Side-chain recognition between a minibinder and YncA

The target is the L-amino acid N-acyltransferase YncA: MFVRLALREDEDAVIEMATANARETMPGEPIDADVMHERFQEYLDTSFPTAFVVQDNGRLVGLLVADTGSYDHRTGFFVLQKVLYVSPDKRGTRAAVLLANELISYATRMGAVEIVGGNDNDFQSERTARFMERFGFRRVGFMMSKRLDGQHGPESQ

The starting binder has 63 residues: MKTETQKRMDSFLEGLAKMSFFADEAYLRRIEDNYVDDTGLSDENIEELRAGLEEIIRKAKER

The two are predicted to dock like this:
């Protein structure tokens, strides 16, 4: 079991994992395949956004997606952890630890000022926060969300 | 021209080249060793990957 950058041949597996993550953490969220393919191409072509995968005996079992943001008040940039997903059968293994260490290593090598991440949804928020704290992350506030698209009915499913 | 295995190896080497801007030689070699151990490549393909990584490391040192 090891972590590496996502490769071109990983596209189907990465999109499957990203879709599984979206289904689990944001139930009812519309999924657009063309958008996901475009984002994957971006992961291959840029330093940010980029994707890392955990490979275990030829199978991809983990996904980390990271991007950057800028500050309004200072120089430098921060890394935004967007997706941190482990396949259900590999939860409780080193997979999540490998992804967290890779996020920190990559952000450090890129010269980021900080990493911002954790839950932007209600899925297992306390567990995720405690996991991140083991890596030196600090709880600094609350993520607030207000839906404006009105997609909560059968059409969104 | 190129086989599917050769295309995958080329893509992997492009990933290592991208990582060479952020990771040292020891990290890159460890990732390649893990990939080789996990994918079951032929000895000829392993030699090709090793040569590709040596070129990446050489270019990184020139930066």
């Amino acid at each position: 079991m090891f972590v590496r950058l996502a490769l071109r041949e990983d596209e189907d597996a990465v999109i499957e994992m990203a879709t599984a993550n979206a289904r689990e953490t944001m139930p009812g969220e519309p999924i657009d395949a063309d958008v996901m393919h475009e984002r994957f191409q971006e992961y291959l072509d840029t330093s940010f956004p980029t994707a890392f995968v955990v490979q275990d005996n030829g199978r991809l079992v983990g996904l980390l997606v990271a991007d950057t943001g800028s500050y309004d008040h200072r120089t430098g940039f921060f890394v935004l952890q967007k997706v941190l997903y482990v396949s259900p059968d590999k939860r409780g293994t080193r997979a999540a630890v490998l992804l967290a260490n890779e996020l920190i290593s990559y952000a450090t090598r890129m010269g980021a000022v900080e990493i911002v991440g954790g839950n932007d949804n209600d899925f297992q928020s306390e567990r995720t926060a405690r996991f991140m704290e083991r890596f030196g992350f600090r709880r600094v506030g609350f993520m607030m969300s207000k839906r404006l698209d009105g997609q909560h009915g059968p059409e969104s499913q | 021209m190129k086989t599917e295995t050769q295309k995958r190896m080329d893509s992997f080497l492009e990933g290592l080249a991208k990582m060479s801007f952020f990771a040292d030689e020891a990290y890159l070699r460890r990732i390649e060793d893990n990939y080789v151990d996990d994918t079951g490549l032929s000895d000829e393909n392993i030699e090709e990957l090793r040569a590709g990584l040596e070129e990446i490391i050489r270019k990184a040192k020139e930066r």

The site on the target spans helices, strands and loops. It offers hydrophobic side chains (Phe2, Leu5, Leu7, Tyr106, Met110) among charged and polar ones (Arg4, Glu9, Asp10, Gln55, Glu102, Arg109). All structures and binding effects here are computed estimates that only experiment could confirm.

Every change is made in the binder, and each candidate is built from and compared with the current lead. At first that is the starting design, which the model cannot place reliably on the target.

1. The change is p.Arg8Leu. Predicted verdict: neutral. A positive side chain in the binder's first helix becomes hydrophobic, but neither version has a dependable pose from which to read contacts. The current lead stays.

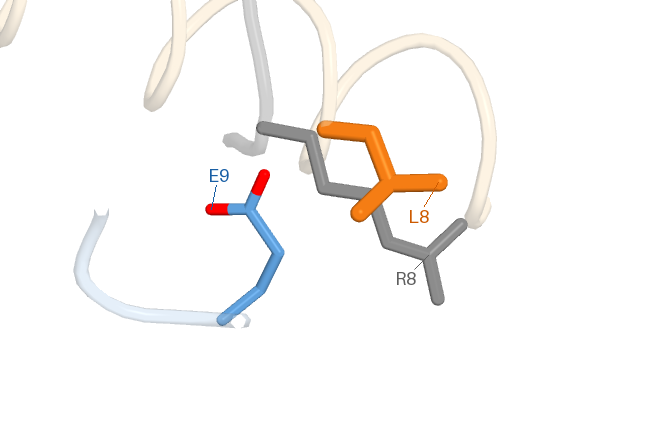
The change p.Arg8Leu near target Glu9, with the old side chain gray, the new one orange and target residues blue. Each close-up shows one of several predicted models, with close polar atoms joined by dashes; the description keeps to bonds found in a majority of the models.

2. It would seem that p.Lys18Gln leaves predicted affinity about where it was. Glutamine removes a charge from the first helix while keeping it polar. The binder's placement remains uncertain, and the change is set aside.

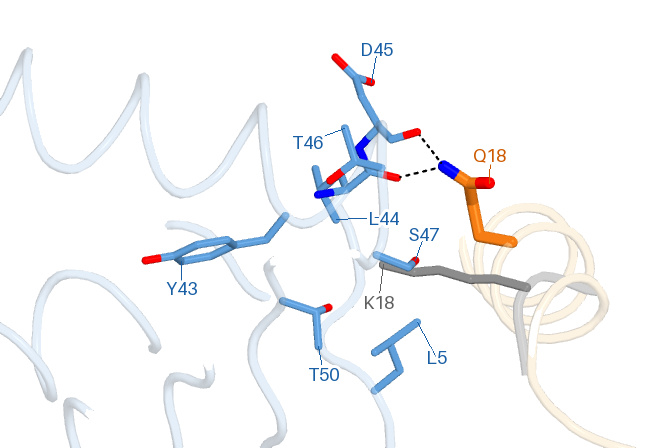
The change p.Lys18Gln with target Leu5, Tyr43 and Thr46.

3. The computed binding call for p.Phe22Val with p.Asp38Ser is a loss. The binder gives up an aromatic ring in the loop between its first two helices and a carboxylate in the second helix. No reliable contacts explain the result, and neither change is kept.

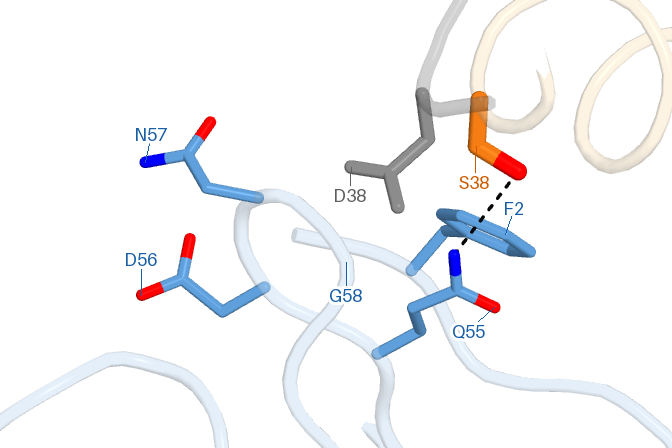
The change p.Asp38Ser with target Phe2, Gln55 and Asn57.

4. Should p.Gly15Val and p.Asn34Val be adopted, the target is expected to be held more weakly. Each puts a β-branched residue into a helix, which generally costs stability. With the pose still unsettled, that is only a possible cause, and the current lead stands.

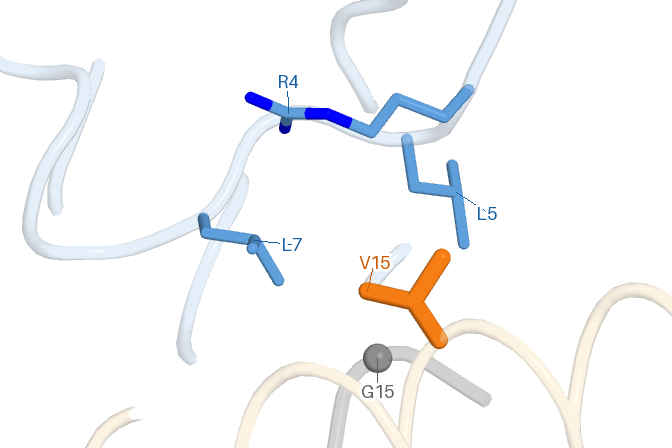
The change p.Gly15Val with target Arg4, Leu5 and Leu7.

5. The change is p.Arg8Lys. Predicted verdict: neutral. Lysine preserves the charge and grazes target Glu9, where arginine had no dependable placement. So light a contact brings no evident advantage, and arginine stays.

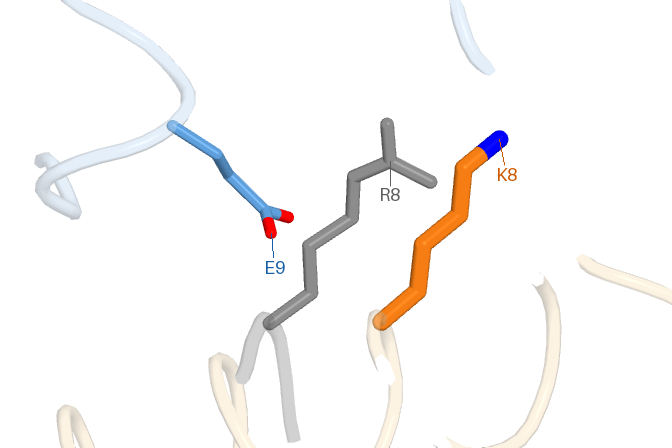
The change p.Arg8Lys beside target Glu9.

6. It would seem that p.Met19Glu with p.Phe22Tyr leaves predicted affinity higher. A defined interface now appears. Binder Glu19, in the first helix, rests against target Leu5 and forms a salt bridge with Arg109, although the target's like-charged Glu102 is close. Binder Tyr22 lies against the target's Ser47, Tyr106, Arg109 and Met110. A charge pair beside an aromatic contact plausibly fixes the orientation, but the credit cannot be divided. This candidate becomes the current lead.

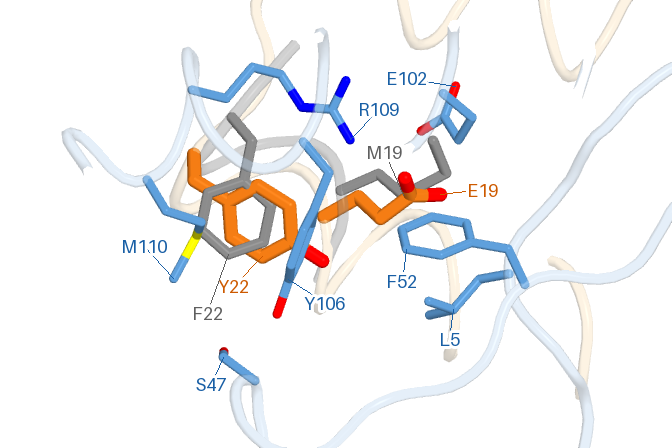
The changes p.Met19Glu and p.Phe22Tyr with target Leu5, Glu102, Tyr106, Arg109 and Met110.

7. The computed binding call for p.Tyr27Trp is a loss. Tyr27, in the binder's second helix, hydrogen-bonds to target Glu102 and lies against both it and Arg109. With tryptophan the pose becomes uncertain. The larger ring, lacking a hydroxyl, probably cannot reproduce that polar geometry. Tyrosine is retained.

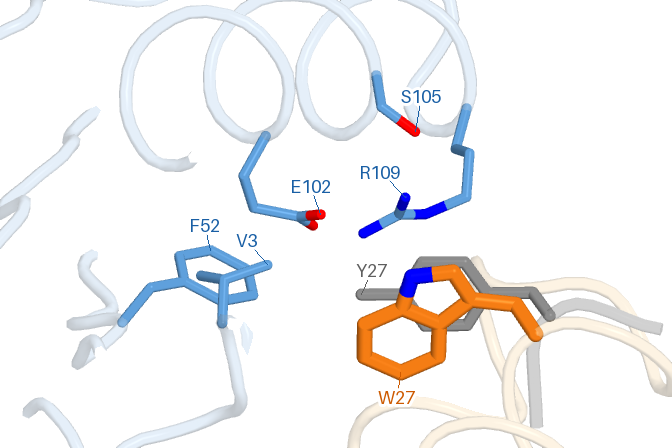
The change p.Tyr27Trp with target Glu102 and Arg109.

8. Should p.Asn34Gly be adopted, the target is expected to be held much more weakly. Binder Asn34 leans on target Phe2, and without it the model finds no dependable arrangement. Glycine removes that contact surface and tends to loosen a helix; either effect could matter. The change is dropped.

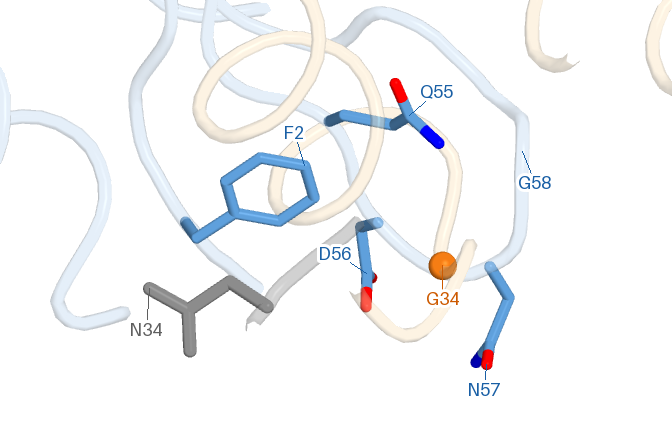
The change p.Asn34Gly, laid onto the earlier pose, with target Phe2 and Gln55.

9. The changes are p.Glu14His and p.Tyr27Phe. Predicted verdict: a large loss. Binder Glu14, in the first helix, has a salt bridge to target Arg8 that histidine cannot replace, while phenylalanine lacks the hydroxyl that Tyr27 offers target Glu102. The pose is no longer reliable. Either missing interaction may be responsible, and both original residues stay.

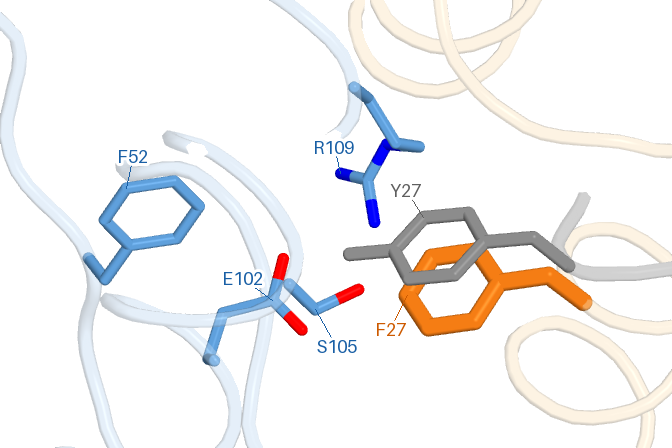
The change p.Tyr27Phe with target Glu102 and Arg109.

10. It would seem that p.Arg8Ser with p.Ile31Thr leaves predicted affinity far lower. In the current lead, binder Arg8 only brushes target Glu9, and binder Ile31, in the second helix, skims the target's Phe2, Val3 and Arg4. The smaller polar replacements leave the binder without a settled position. Such faint contacts hardly explain so large a fall, and the pair is discarded.

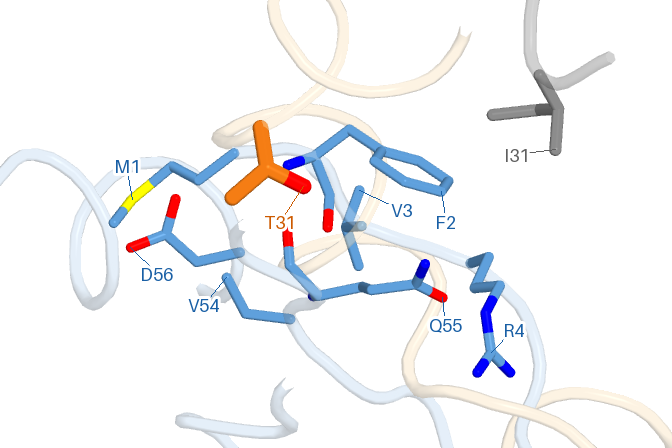
The change p.Ile31Thr, laid onto the earlier pose, with target Phe2, Val3 and Arg4.

11. The computed binding call for p.Ile31Trp is a loss. Rather than strengthening isoleucine's light touch on target residues 2 to 4, tryptophan leaves the placement in doubt. The space beside this strand may suit a hydrophobic residue of moderate size, so Ile31 stays.

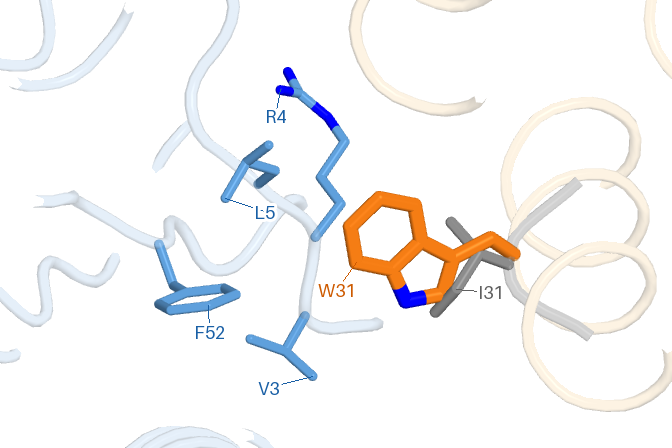
The change p.Ile31Trp with target Val3, Arg4 and Leu5.

12. Should p.Asn34Thr and p.Asp38Ala be adopted, the target is expected to be held much more weakly. Both original residues touch target Phe2. Binder Asp38 also lies against target Gln55 and Asn57, hydrogen-bonding to Gln55 and to the backbone of Asn57 and Gly58. Alanine's side chain cannot accept those bonds, which may explain why no trustworthy pose remains, though the threonine could contribute. Neither is kept.

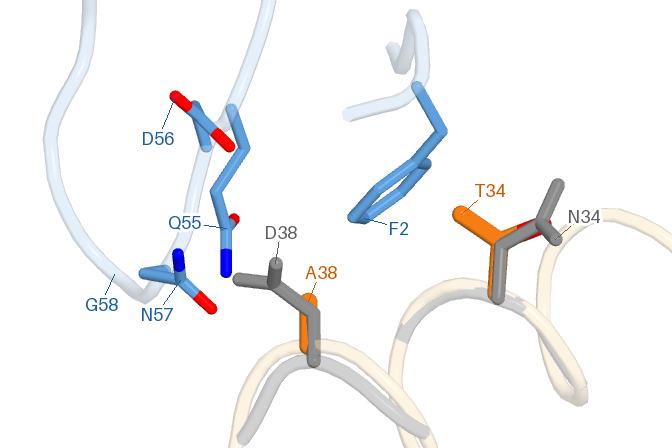
The changes p.Asn34Thr and p.Asp38Ala, laid onto the earlier pose, with target Phe2, Gln55, Asn57 and Gly58.

13. The change is p.Tyr22Ala. Predicted verdict: a large loss. A methyl group cannot cover the target surface that tyrosine spans across Ser47, Tyr106, Arg109 and Met110, and the pose becomes unreliable. This suggests that the ring is an anchor, without showing whether its hydroxyl matters. Tyr22 stays.

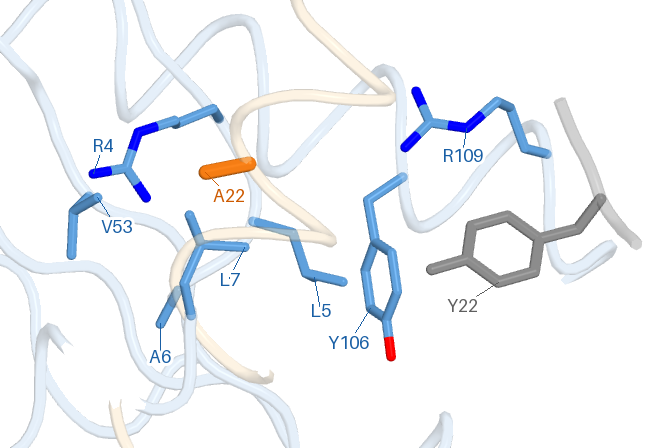
The change p.Tyr22Ala, laid onto the earlier pose, with target Tyr106 and Arg109.

14. It would seem that p.Glu19Phe leaves predicted affinity lower. Phenylalanine might suit target Leu5 and removes a negative charge near Glu102, but it forfeits the salt bridge to Arg109 and yields no secure placement. The charge pair appears more valuable than added hydrophobic surface, and Glu19 is retained.

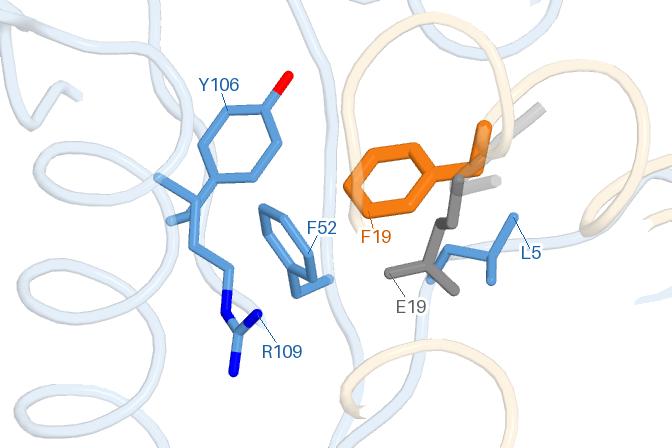
The change p.Glu19Phe with target Leu5, Tyr106 and Arg109.

15. The computed binding call for p.Gly40Asp is a gain. Neither residue, in the loop after the binder's second helix, keeps steady contact with the target. Elsewhere, binder Thr39 gains a hydrogen bond to target Gln55 and binder Ser11 meets target Leu7, while binder Lys18 leaves target Leu5. The benefit is presumably indirect, perhaps through a less flexible loop. This candidate becomes the current lead.

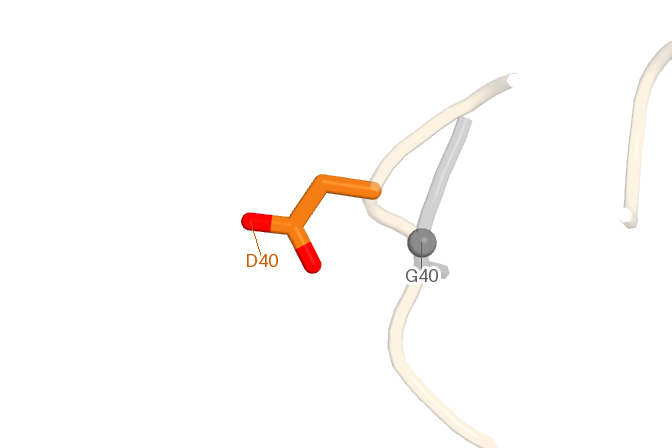
The change p.Gly40Asp, with no target residue close enough to draw.

16. Should p.Lys7Glu and p.Phe12Tyr be adopted, the target is expected to be held much more weakly. In the binder's first helix, Lys7 grazes target Glu9, whereas the like-charged glutamate makes no lasting contact. Tyr12 keeps phenylalanine's contact with target Leu7 but loses Arg4. Binder Arg8 loses its salt bridge to target Asp10, and binder Ser11 trades target Leu7 and Glu9 for target Arg8. A new contact between binder Ile31 and target Arg4 apparently does not compensate. Charge repulsion or the added hydroxyl could be the cause, and both changes are dropped.

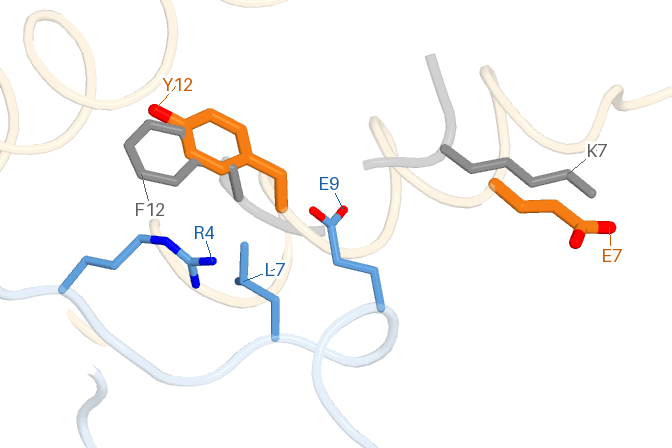
The changes p.Lys7Glu and p.Phe12Tyr with target Arg4, Leu7 and Glu9.

17. The change is p.Gly15Ser. Predicted verdict: a large gain. Glycine in the first helix scarcely reaches target Leu5, whereas serine sits against it, and binder Asp38 adds a contact with target Asp56. A small side chain probably fills a gap and may steady the helix. Valine at this position came with a predicted loss, but alongside another change and in an unsettled design. The serine candidate becomes the current lead.

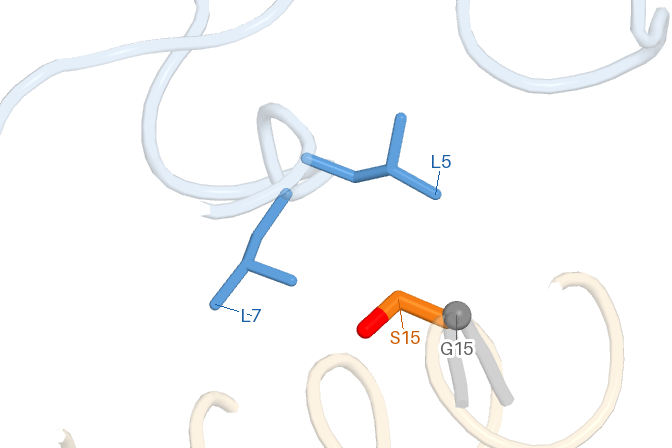
The change p.Gly15Ser with target Leu5 and Leu7.

18. It would seem that p.Ala23Val leaves predicted affinity far lower. Ala23, in the binder loop beside Tyr22, lightly touches target Arg109; valine instead brushes Leu5, and the binder shifts. Binder Ser15 now meets target Glu9, and binder Leu16 and Glu19 meet target Leu7. Binder Arg8 loses target Glu9 and Asp10, and binder Ser11 loses target Leu7. The branched side chain seems too bulky for the original arrangement, so alanine stays.

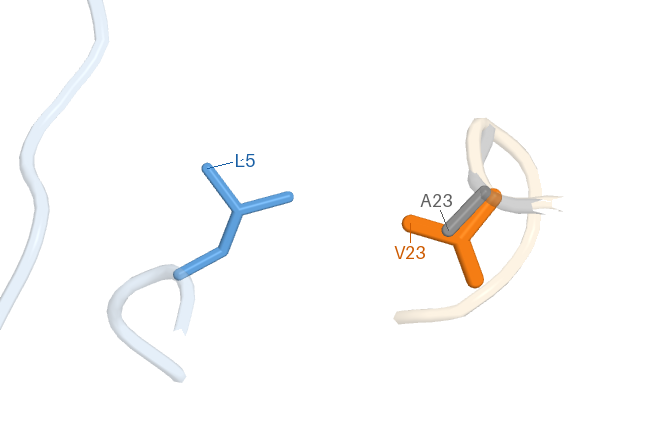
The change p.Ala23Val near target Leu5, with the old binder laid onto the new pose.

19. The computed binding call for p.Asn34Leu with p.Asp38Gln is a large loss. Binder Asn34 adjoins target Phe2, while binder Asp38 holds its hydrogen bonds to target residues 55, 57 and 58. Glutamine removes a like charge near target Asp56, yet the pose becomes uncertain. Its longer, neutral side chain may fit that network poorly, though leucine's share is unknown. The current lead is unchanged.

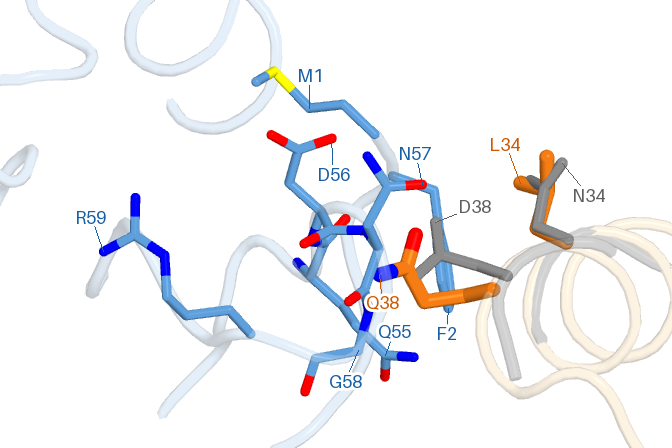
The changes p.Asn34Leu and p.Asp38Gln, laid onto the earlier pose, with target Phe2, Gln55, Asp56 and Asn57.

The best design overall is candidate 17, which carries p.Gly15Ser, p.Met19Glu, p.Phe22Tyr and p.Gly40Asp. It has a confidently modelled interface and is predicted to bind far better than the start.

Its sequence is: MKTETQKRMDSFLESLAKESFYADEAYLRRIEDNYVDDTDLSDENIEELRAGLEEIIRKAKER

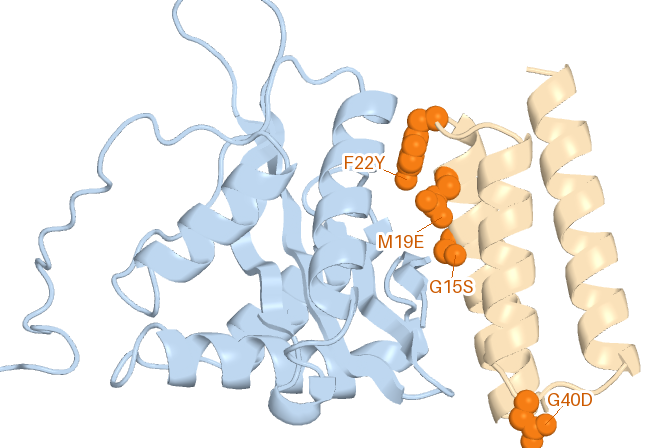
The whole final complex, with the target pale blue, the binder pale orange and side chains that differ from the start as orange spheres.

The predictions favor a binder that engages three parts of the site. At the target helix bearing Glu102 and Arg109, they favor an acid at binder position 19 to pair with Arg109, an aromatic ring at 22 against Tyr106 and Met110, and tyrosine at 27 to hydrogen-bond with Glu102 and Arg109.

Along target residues 4 to 10, they favor a small serine at binder position 15 against Leu5 and retention of Phe12 against Arg4 and Leu7. Binder Arg8 pairs with target Asp10, Ser11 hydrogen-bonds to target Glu9, and Lys18 reaches the target backbone at Tyr43 and Thr46, although these roles are less directly tested.

Around target Phe2 and the loop after Gln55, they favor keeping binder Asn34 and Tyr35 against the ring, with Asp38 and Thr39 supplying hydrogen bonds and Asp40 helping indirectly. The case for Asp38 rests on its contacts and on paired changes only.

The models disfavor extra bulk at binder positions 23, 27 and 31, stripping the side chain at 22 or 34, and trading the charge at 19 for a hydrophobic ring.